The target was a bacterial fasciclin domain-containing protein.

Target sequence: MKNFLSRTTGMLTSLAFTAAGLALAGCDSDSNDDSVGTVYEVAQDNGFGTLVAAIDAAGLRPALEADGPFTVFAPTDAAFAALPAGTVESLLLPENKSTLTDILTYHVVSGRVAATQVVTLTSATTLQGQNVTIEVVDGSVFINGARVTTVDVEADNGIIHVIDAVLLPAS

Starting minibinder: MSDDDDDDLKFPEWFYEFGIAFYDKMEKELDENAGSGSSAAERQRKFYAKQKKYYKDKYEKAKRKKASS

In silico complex, binder last:
Amino acid sequence: MKNFLSRTTGMLTSLAFTAAGLALAGCDSDSNDDSVGTVYEVAQDNGFGTLVAAIDAAGLRPALEADGPFTVFAPTDAAFAALPAGTVESLLLPENKSTLTDILTYHVVSGRVAATQVVTLTSATTLQGQNVTIEVVDGSVFINGARVTTVDVEADNGIIHVIDAVLLPAS
Amino acid sequence: MSDDDDDDLKFPEWFYEFGIAFYDKMEKELDENAGSGSSAAERQRKFYAKQKKYYKDKYEKAKRKKASS
């Protein structure tokens, strides 16, 4: 079924549906093809649960839902799982919020940097303030040595590039 | 960047220890890929080695601060 949201809401939210019927544009697509969500929502929808939990713990959701544009290098849950045991748990503790914020903002670059631009760069400055190093190796793009596995994941306020390892602030 | 080695330890000691282990793993994975004949792979290996050293130096600095108090 294409629009699971509409079918599900038909049973639970019929009240709001009646009111919304007057305000809709008539062509109610099940997936807002005009709008895919913010980088936060796209990450959430694509199953980046650890990344989303970290953003919430750092209090960065409002920043990532701003107008941007932002480019986010999103580590997968597998990338976080490759970290030493207890690393993610430690970062999520309130006393480590500053460290977590630094790491997360190191994954964000101001501006919309598509894959075609990334491959022309040797570095980019993150919101954290330090640079990431960009290299192309045998046709693969590496950000601080993390391999980019999926590029150009569009969001309303930016773009996401999926990486297979967490980015650490570098010298 | 004006102060490469003069930065206070921005992160806790365990994070620097983690960074050593992380870049050691990245080096090992690169070696297993058998990319030794490629100049791109050599640049990447140098990057990992440099970052591992950076984290090792920071980790040793963190240990000295604890020991010297």
């Amino acid at each position: 079924m294409k629009n699971f949201l509409s079918r599900t809401t038909g049973m639970l939210t019929s009240l709001a549906f009646t009111a919304a019927g007057l305000a809709l544009a008539g062509c109610d697509s099940d997936s807002n093809d005009d709008s895919v969500g913010t980088v936060y929502e796209v990450a959430q929808d694509n199953g980046f649960g650890t990344l989303v939990a970290a953003i919430d713990a750092a209090g960065l959701r409002p920043a990532l839902e701003a107008d941007g544009p932002f480019t986010v290098f999103a580590p997968t849950d597998a990338a976080f799982a490759a970290l030493p045991a207890g690393t993610v748990e430690s970062l999520l503790l309130p006393e480590n919020k500053s460290t977590l914020t630094d790491i997360l903002t190191y994954h964000v670059v101001s501006g919309r940097v598509a894959a075609t631009q990334v491959v022309t760069l040797t570095s980019a400055t993150t919101l954290q303030g330090q640079n990431v190093t960009i290299e192309v190796v045998d046709g693969s793009v590496f950000i601080n040595g993390a391999r980019v596995t999926t590029v150009d994941v569009e969001a309303d306020n930016g773009i996401i590039h999926v990486i297979d390892a967490v980015l650490l602030p570098a010298s | 960047m004006s102060d490469d080695d003069d930065d206070d330890l921005k992160f806790p000691e365990w994070f620097y220890e983690f960074g050593i282990a992380f870049y050691d793993k990245m080096e090992k994975e690169l070696d297993e890929n058998a990319g030794s004949g490629s100049s791109a792979a050599e640049r990447q290996r140098k990057f990992y080695a440099k970052q591992k050293k950076y984290y090792k130096d920071k980790y040793e600095k963190a240990k000295r601060k604890k020991a010297s108090s």

All the structures and binding effects below were predicted by computation, and none was measured.

## Round 1: F11W/F22P

With F11W/F22P, the binder was predicted to hold the target less firmly than the parent sequence, meaning the best design so far. Binder Phe11 had rested against target Thr99, Asp102 and Pro169, and binder Phe22 against target Leu168. The variant could not be placed reliably. Proline may have disrupted the first helix, since it lacks a backbone NH, but the bulkier tryptophan could also have contributed.

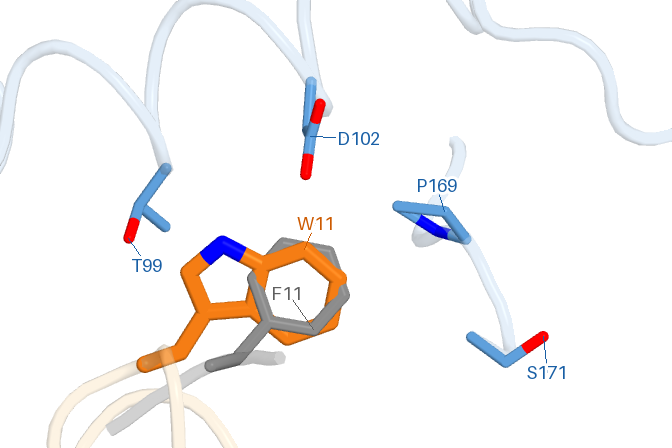
F11W, with the old side chain in gray, the new one in orange, and target Thr99, Asp102, Pro169 and Ser171 in blue. Throughout, dashed lines are the polar contacts of just the one model drawn; the description keeps to bonds found in a majority of the models.

## Round 2: K10V/W14I

The predicted outcome of K10V/W14I was a less stable complex. Binder Lys10 had formed a salt bridge with target Asp102, while binder Trp14 covered target Thr87, Ser90 and Leu91. No dependable pose emerged, so I can only infer a cost from losing the charge, the broad ring or both.

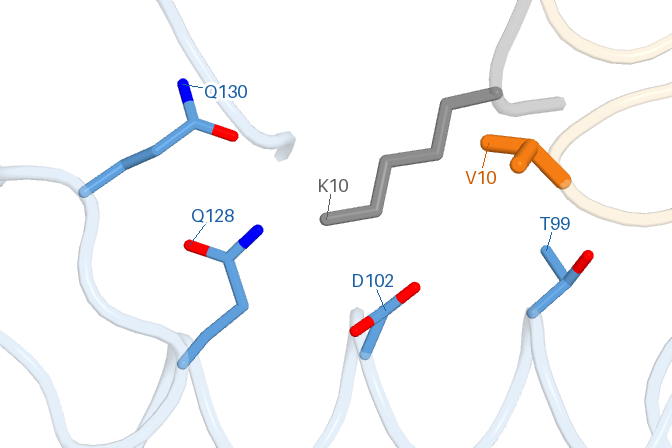
K10V, laid onto the earlier design's pose, with target Thr99, Asp102, Gln128 and Gln130.

## Round 3: F11L

The way I see it, F11L was a loss for predicted binding. Leucine kept this binder loop position hydrophobic but removed the ring that had met target Thr99, Asp102 and Pro169. Its own contacts were uncertain, but as a lone substitution it suggested that hydrophobicity was not enough here. Flat aromatic rings often stack well against proline.

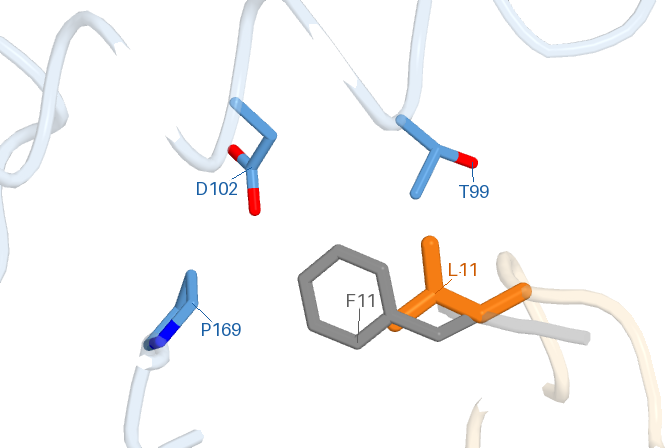
F11L beside target Thr99, Asp102 and Pro169.

## Round 4: F11Y/F47A

I'd call F11Y/F47A neutral for predicted binding, and it was not kept. Tyrosine preserved the ring at binder position 11, while alanine removed the one that had reached from the second helix to target Thr133 and Asn144. Both changes could have been harmless, or they could have cancelled out, and there was no trustworthy pose to help decide.

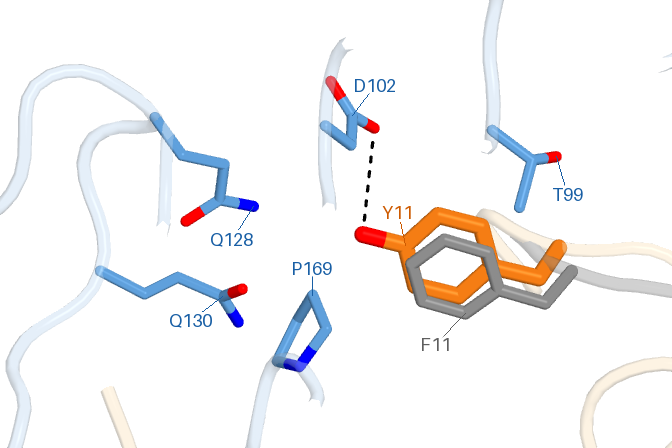
F11Y among target Thr99, Asp102, Gln128, Gln130 and Pro169.

## Round 5: F15L/Y48H

Assessed computationally, F15L/Y48H underperformed the parent sequence. Binder Phe15 had lain against the hydrophobic target residues Ile103 and Leu168, and binder Tyr48 had hydrogen-bonded to the backbone of target Gly145. Both replacements were smaller and may have fallen short of those partners, although the variant's placement was too uncertain to tell.

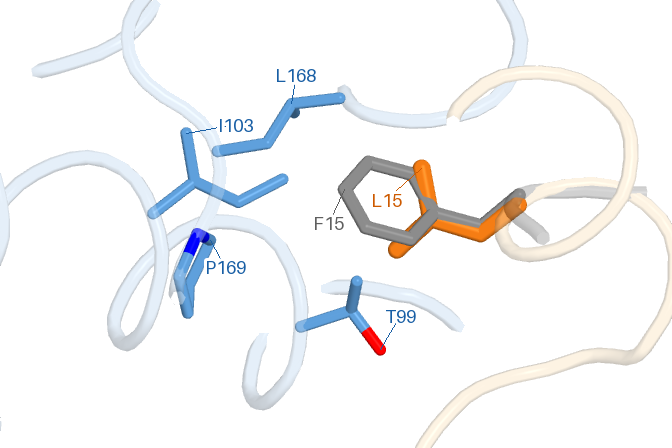
F15L with target Thr99, Ile103, Leu168 and Pro169.

## Round 6: F22Y/R43Y

With F22Y/R43Y, the binder was predicted to hold the target far more firmly, and both substitutions entered the parent sequence. Where binder Phe22 had contacted target Leu168, Tyr22 also reached target Leu83 and Pro84 and hydrogen-bonded to the backbone of Val166. Binder Arg43 had only grazed target Glu135, whereas Tyr43 lay across Glu135, Val137 and Phe142.

Nearby, the backbones of binder Ser39 and Ala40 gained hydrogen bonds to target Asp138, and Ala40 met target Phe142. Each helix seemed to have gained an anchor, though I can't divide the credit between them.

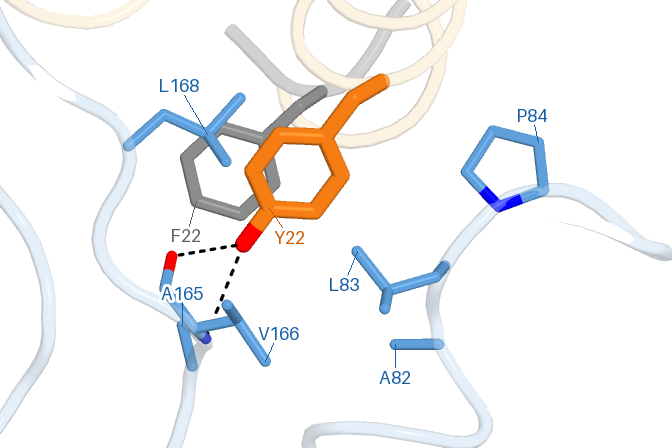
F22Y with target Leu83, Pro84, Val166 and Leu168.

## Round 7: F11I/F18Y

The outcome of F11I/F18Y was a destabilized complex in the prediction. Binder Ile11 kept target Pro169 but lost Thr99 and Asp102. Binder Phe18 had touched target Leu83, Pro84, Thr87 and Leu168, while Tyr18 retained only Thr87. Binder Tyr22 also lost its hydrogen bond, and new contacts with target Leu91 and Ala82 apparently did not compensate. Losing the ring at position 11 echoed round 3, and a hydroxyl may have suited the largely nonpolar surroundings of position 18 poorly.

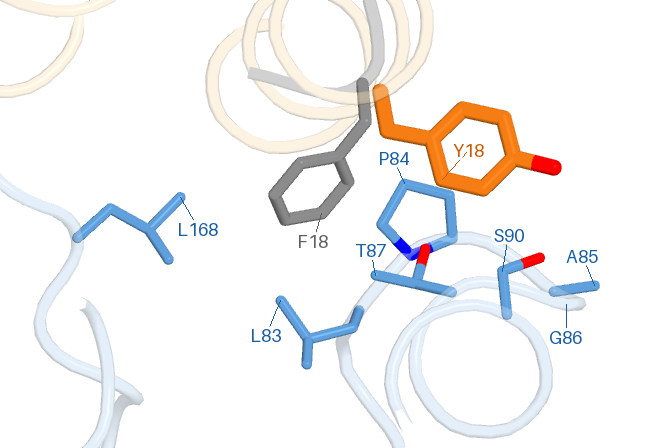
F18Y with target Leu83, Pro84, Thr87 and Leu168.

## Round 8: F47Y/Y54H

As I read the prediction, F47Y/Y54H was a non-event for binding, and the parent sequence stayed. Binder Tyr47 kept the phenylalanine's contacts with target Asn144 and Gly145 and added a hydrogen bond to Asn144. Binder Tyr54 had leaned on target Ser171, but His54 only brushed it and Ala170, and binder Gln51 and Tyr55 lost some packing. A gain in one place may have offset losses in the other.

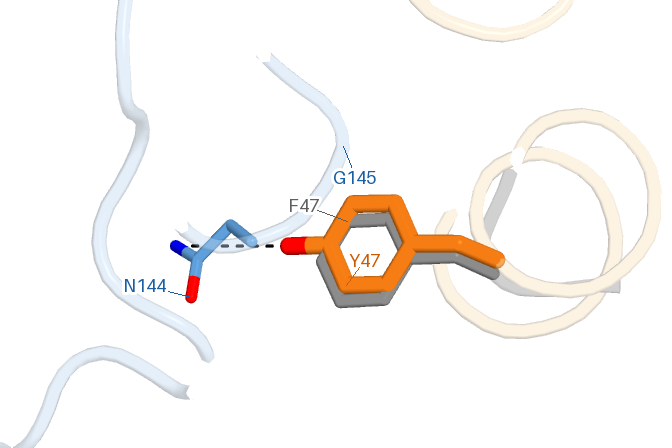
F47Y beside target Asn144 and Gly145.

## Round 9: P12F/F47N

I'd call P12F/F47N a heavy loser for predicted binding. Binder Pro12 had hardly reached target Thr99, while binder Phe47 had covered target Asn144 and Gly145. The variant had no reliable pose to explain the drop. Alanine at position 47 had been tolerated alongside F11Y, so I wouldn't assume the missing ring explained everything. Added bulk in the loop may have mattered too.

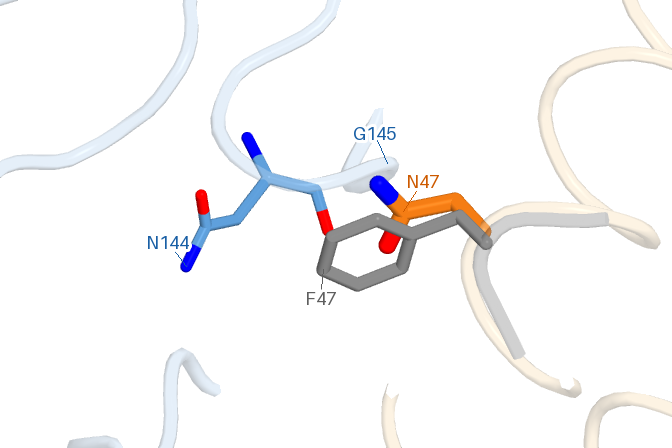
F47N beside target Asn144 and Gly145.

## Round 10: A21E

When A21E was assessed, the modelled binder performed like the parent sequence, and the substitution was left behind. Binder Ala21 had skimmed target Pro84, and the longer glutamate made fuller contact with it. Proline offers no charge for a carboxylate to pair with, which may be why the extra touch brought no clear benefit.

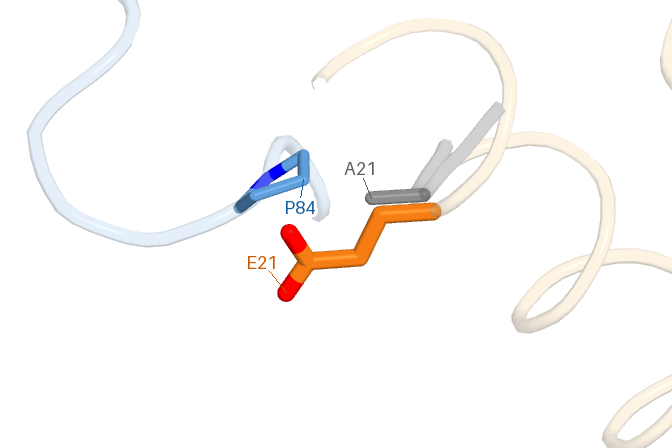
A21E next to target Pro84.

## Round 11: P12E/A40E

With P12E/A40E, the modelled binder held the target more firmly, and both substitutions were carried forward. Binder Glu40 kept the alanine's contacts with target Val137 and Phe142, adding a hydrogen bond to Ser140 and a salt bridge with Arg147. It also sat near the like charge of target Asp138, which lost its hydrogen bonds to the binder backbone, and binder Phe15 slipped off target Leu168.

Binder Glu12 replaced a marginal proline contact with no lasting contact at all. That makes Glu40 the likelier contributor, but neither was tried alone.

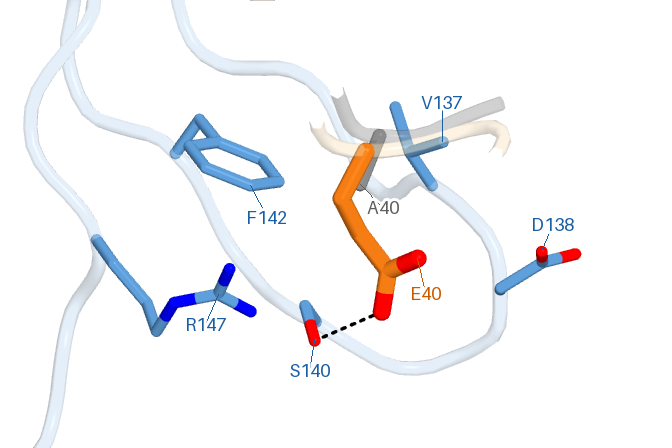
A40E with target Val137, Asp138, Ser140, Phe142 and Arg147.

## Round 12: F15L/Y23F

The computed outcome of F15L/Y23F was a less stable complex. Binder Phe15 had sat against target Thr99 and Ile103, but Leu15 scarcely reached Thr99, and the salt bridge from binder Lys10 to target Asp102 disappeared. Binder position 23 contacted target Leu168 with or without its hydroxyl. I suspect the leucine, given round 5, although it had a companion substitution both times.

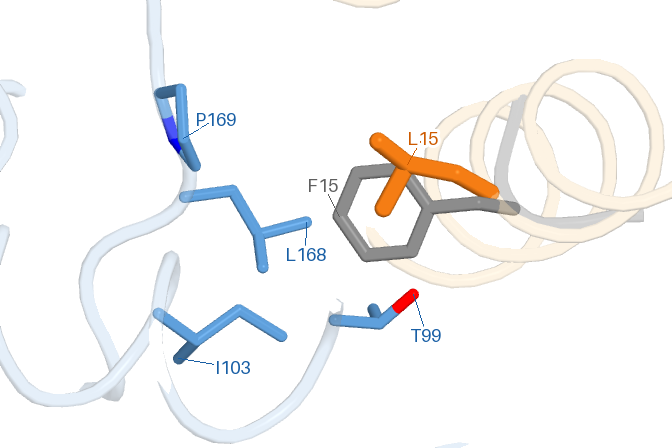
F15L near target Thr99, Ile103, Leu168 and Pro169.

## Round 13: F47L/Y55I

The way I see it, F47L/Y55I was a large loss for predicted binding. Leucine removed the flat ring that had covered target Asn144 and Gly145, and an isoleucine side chain could not reproduce the hydrogen bond from binder Tyr55 to the backbone of target Pro169. Either change could have loosened the second helix, but no credible pose was available to check.

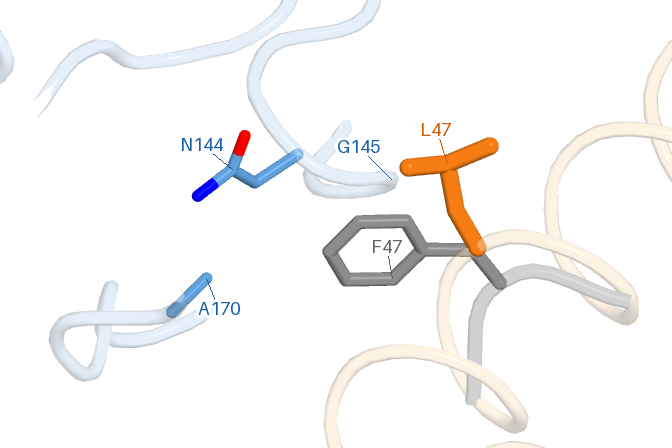
F47L with target Asn144, Gly145 and Ala170.

## Round 14: Q44F

I'd call Q44F a loser for predicted binding, by a wide margin. Binder Gln44 had both pressed against target Phe142 and hydrogen-bonded to the backbone of target Gly145. The variant could not be positioned with any certainty, but this substitution stood alone. Phenylalanine cannot make that bond, and its rigid ring may have crowded a space that suited a slimmer amide.

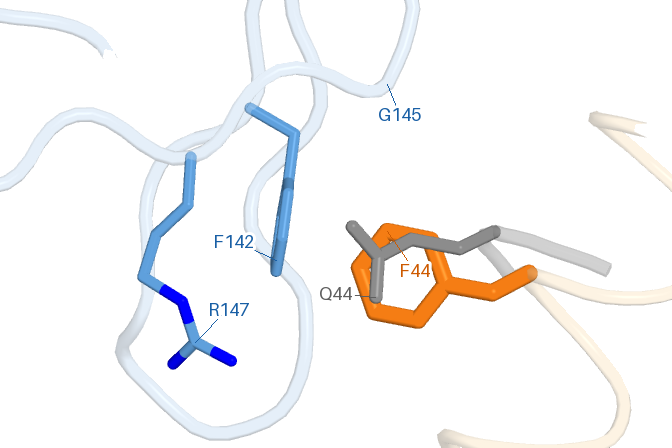
Q44F with target Phe142, Gly145 and Arg147.

## Round 15: S39P

On assessment, S39P was predicted to perform like the parent sequence, so it was not retained. Binder Ser39 had made glancing contact with target Val137 and Asp138, and proline settled against Asp138. Proline is often tolerated near the beginning of a helix, which may have applied here.

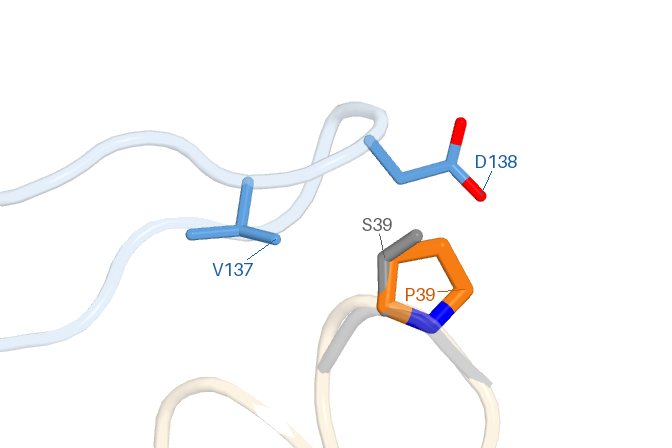
S39P beside target Val137 and Asp138.

## Round 16: Y22W/F47E

With Y22W/F47E, the binder was expected to hold the target less firmly. Binder Trp22 kept the tyrosine's packing and added target Ala82, but lost the hydrogen bond to Val166. Binder Glu47 retained target Asn144 and gave up Gly145. Binder Tyr43 also lost a hydrogen bond to the Asn144 backbone, while target Ala170 traded binder Gln51 for Tyr54. The larger ring apparently could not make up for the lost interactions.

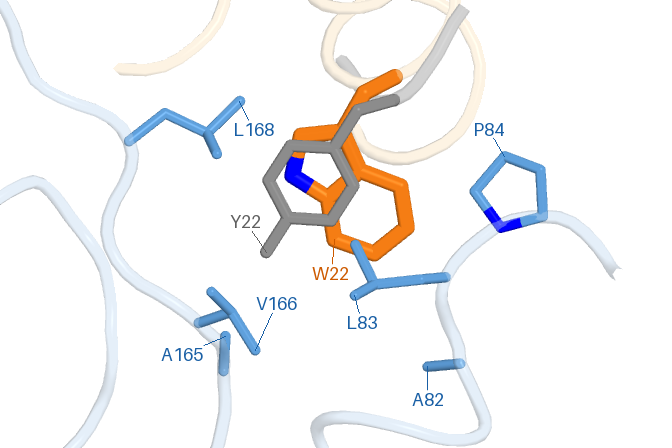
Y22W with target Ala82, Leu83, Pro84, Val166 and Leu168.

## Round 17: Q44M/Y54A

The modelled outcome of Q44M/Y54A was a destabilized complex. Binder Met44 still touched target Phe142 but lacked the glutamine's bond to Gly145, and binder Ala54 no longer reached target Ser171. Binder Tyr43 and Tyr48 lost their hydrogen bonds to the target backbone too, although Tyr43 and Lys58 picked up some packing. Together with round 14, this suggested that the amide of Gln44 mattered.

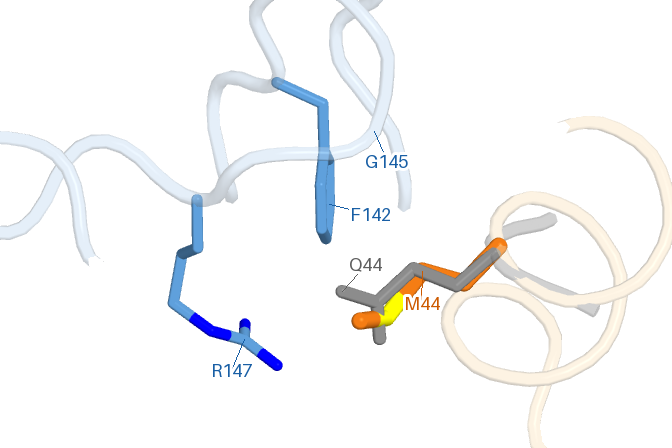
Q44M with target Phe142, Gly145 and Arg147.

## Round 18: F11Y/S39R

To my eye, F11Y/S39R was a gain for predicted binding, and the pair joined the parent sequence. Binder Tyr11 kept the ring against target Asp102 and Pro169 while adding hydrogen bonds to Asp102 and Gln128. Binder Arg39 replaced the serine's faint contact with a salt bridge to target Asp138, perhaps also easing that residue's repulsion of binder Glu40. Elsewhere, binder Lys25 met target Ala82. Both substitutions had plausible benefits, and neither was isolated.

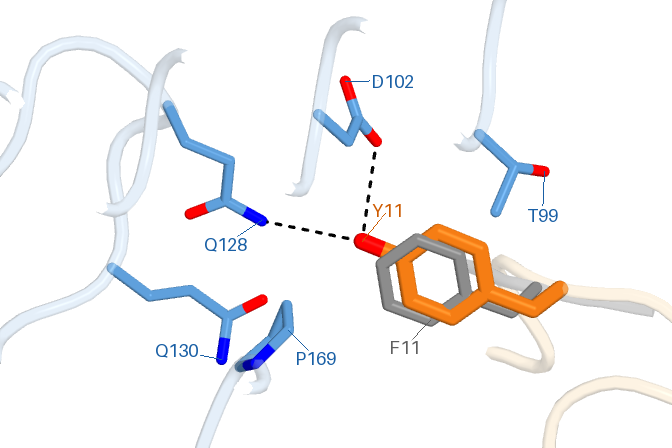
F11Y with target Thr99, Asp102, Gln128, Gln130 and Pro169.

## Round 19: F18M

I'd call F18M a winner for predicted binding, and it was kept. Binder Met18 held on to target Pro84, Thr87 and Leu168 but released Leu83. Binder Trp14 gained contact with target Ser90 and binder Tyr22 with target Ala82, while binder Tyr48 lost its bond to target Gly145. These mixed changes don't clearly explain the gain, though a flexible hydrophobic chain may have let the neighbouring rings settle better.

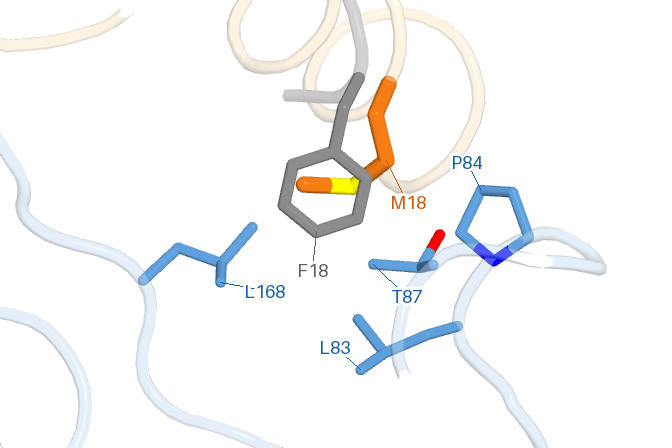
F18M with target Leu83, Pro84, Thr87 and Leu168.

## The resulting design

The best design came from round 19 and carried F11Y/P12E/F18M/F22Y/S39R/A40E/R43Y. It was predicted to bind far better than the starting design, with a confidently modelled interface.

Final sequence: MSDDDDDDLKYEEWFYEMGIAYYDKMEKELDENAGSGSREAEYQRKFYAKQKKYYKDKYEKAKRKKASS

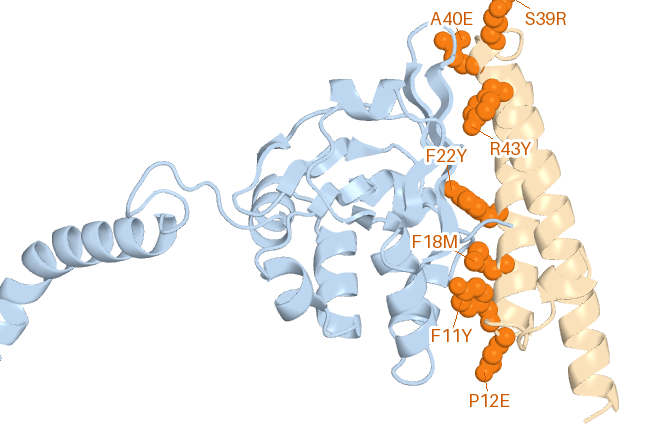
The whole final complex, with the target in pale blue, the binder in pale orange and the side chains that differ from the start as orange spheres.

## What this target wants

In the binder's loop, the predictions favored Lys10 opposite target Asp102 and a phenylalanine or tyrosine at position 11 against target Pro169. Along the first helix, they favored Trp14, Phe15, a flexible Met18 and Tyr22 over the largely hydrophobic target surface formed by Leu83, Pro84, Leu91, Ile103 and Leu168.

On the second helix, the favored combination was Arg39 near target Asp138, Glu40 near target Ser140 and Arg147, and Tyr43 across target Val137 and Phe142. Binder Tyr43, Gln44 and Tyr55 supplied hydrogen bonds to the target backbone, and binder Phe47 covered target Asn144 and Gly145. I'd put less weight on the salt bridges from binder Arg39 and Glu40, or the bonds to target Val166 and Gln128, since they were absent from the final model.

The clearest things to avoid were leucine at binder position 11 and phenylalanine at 44, each predicted to weaken binding on its own. Paired substitutions also argued, less directly, against proline within the first helix, smaller side chains at 14 and 15, and removing the hydrogen-bonding groups at 44 and 55.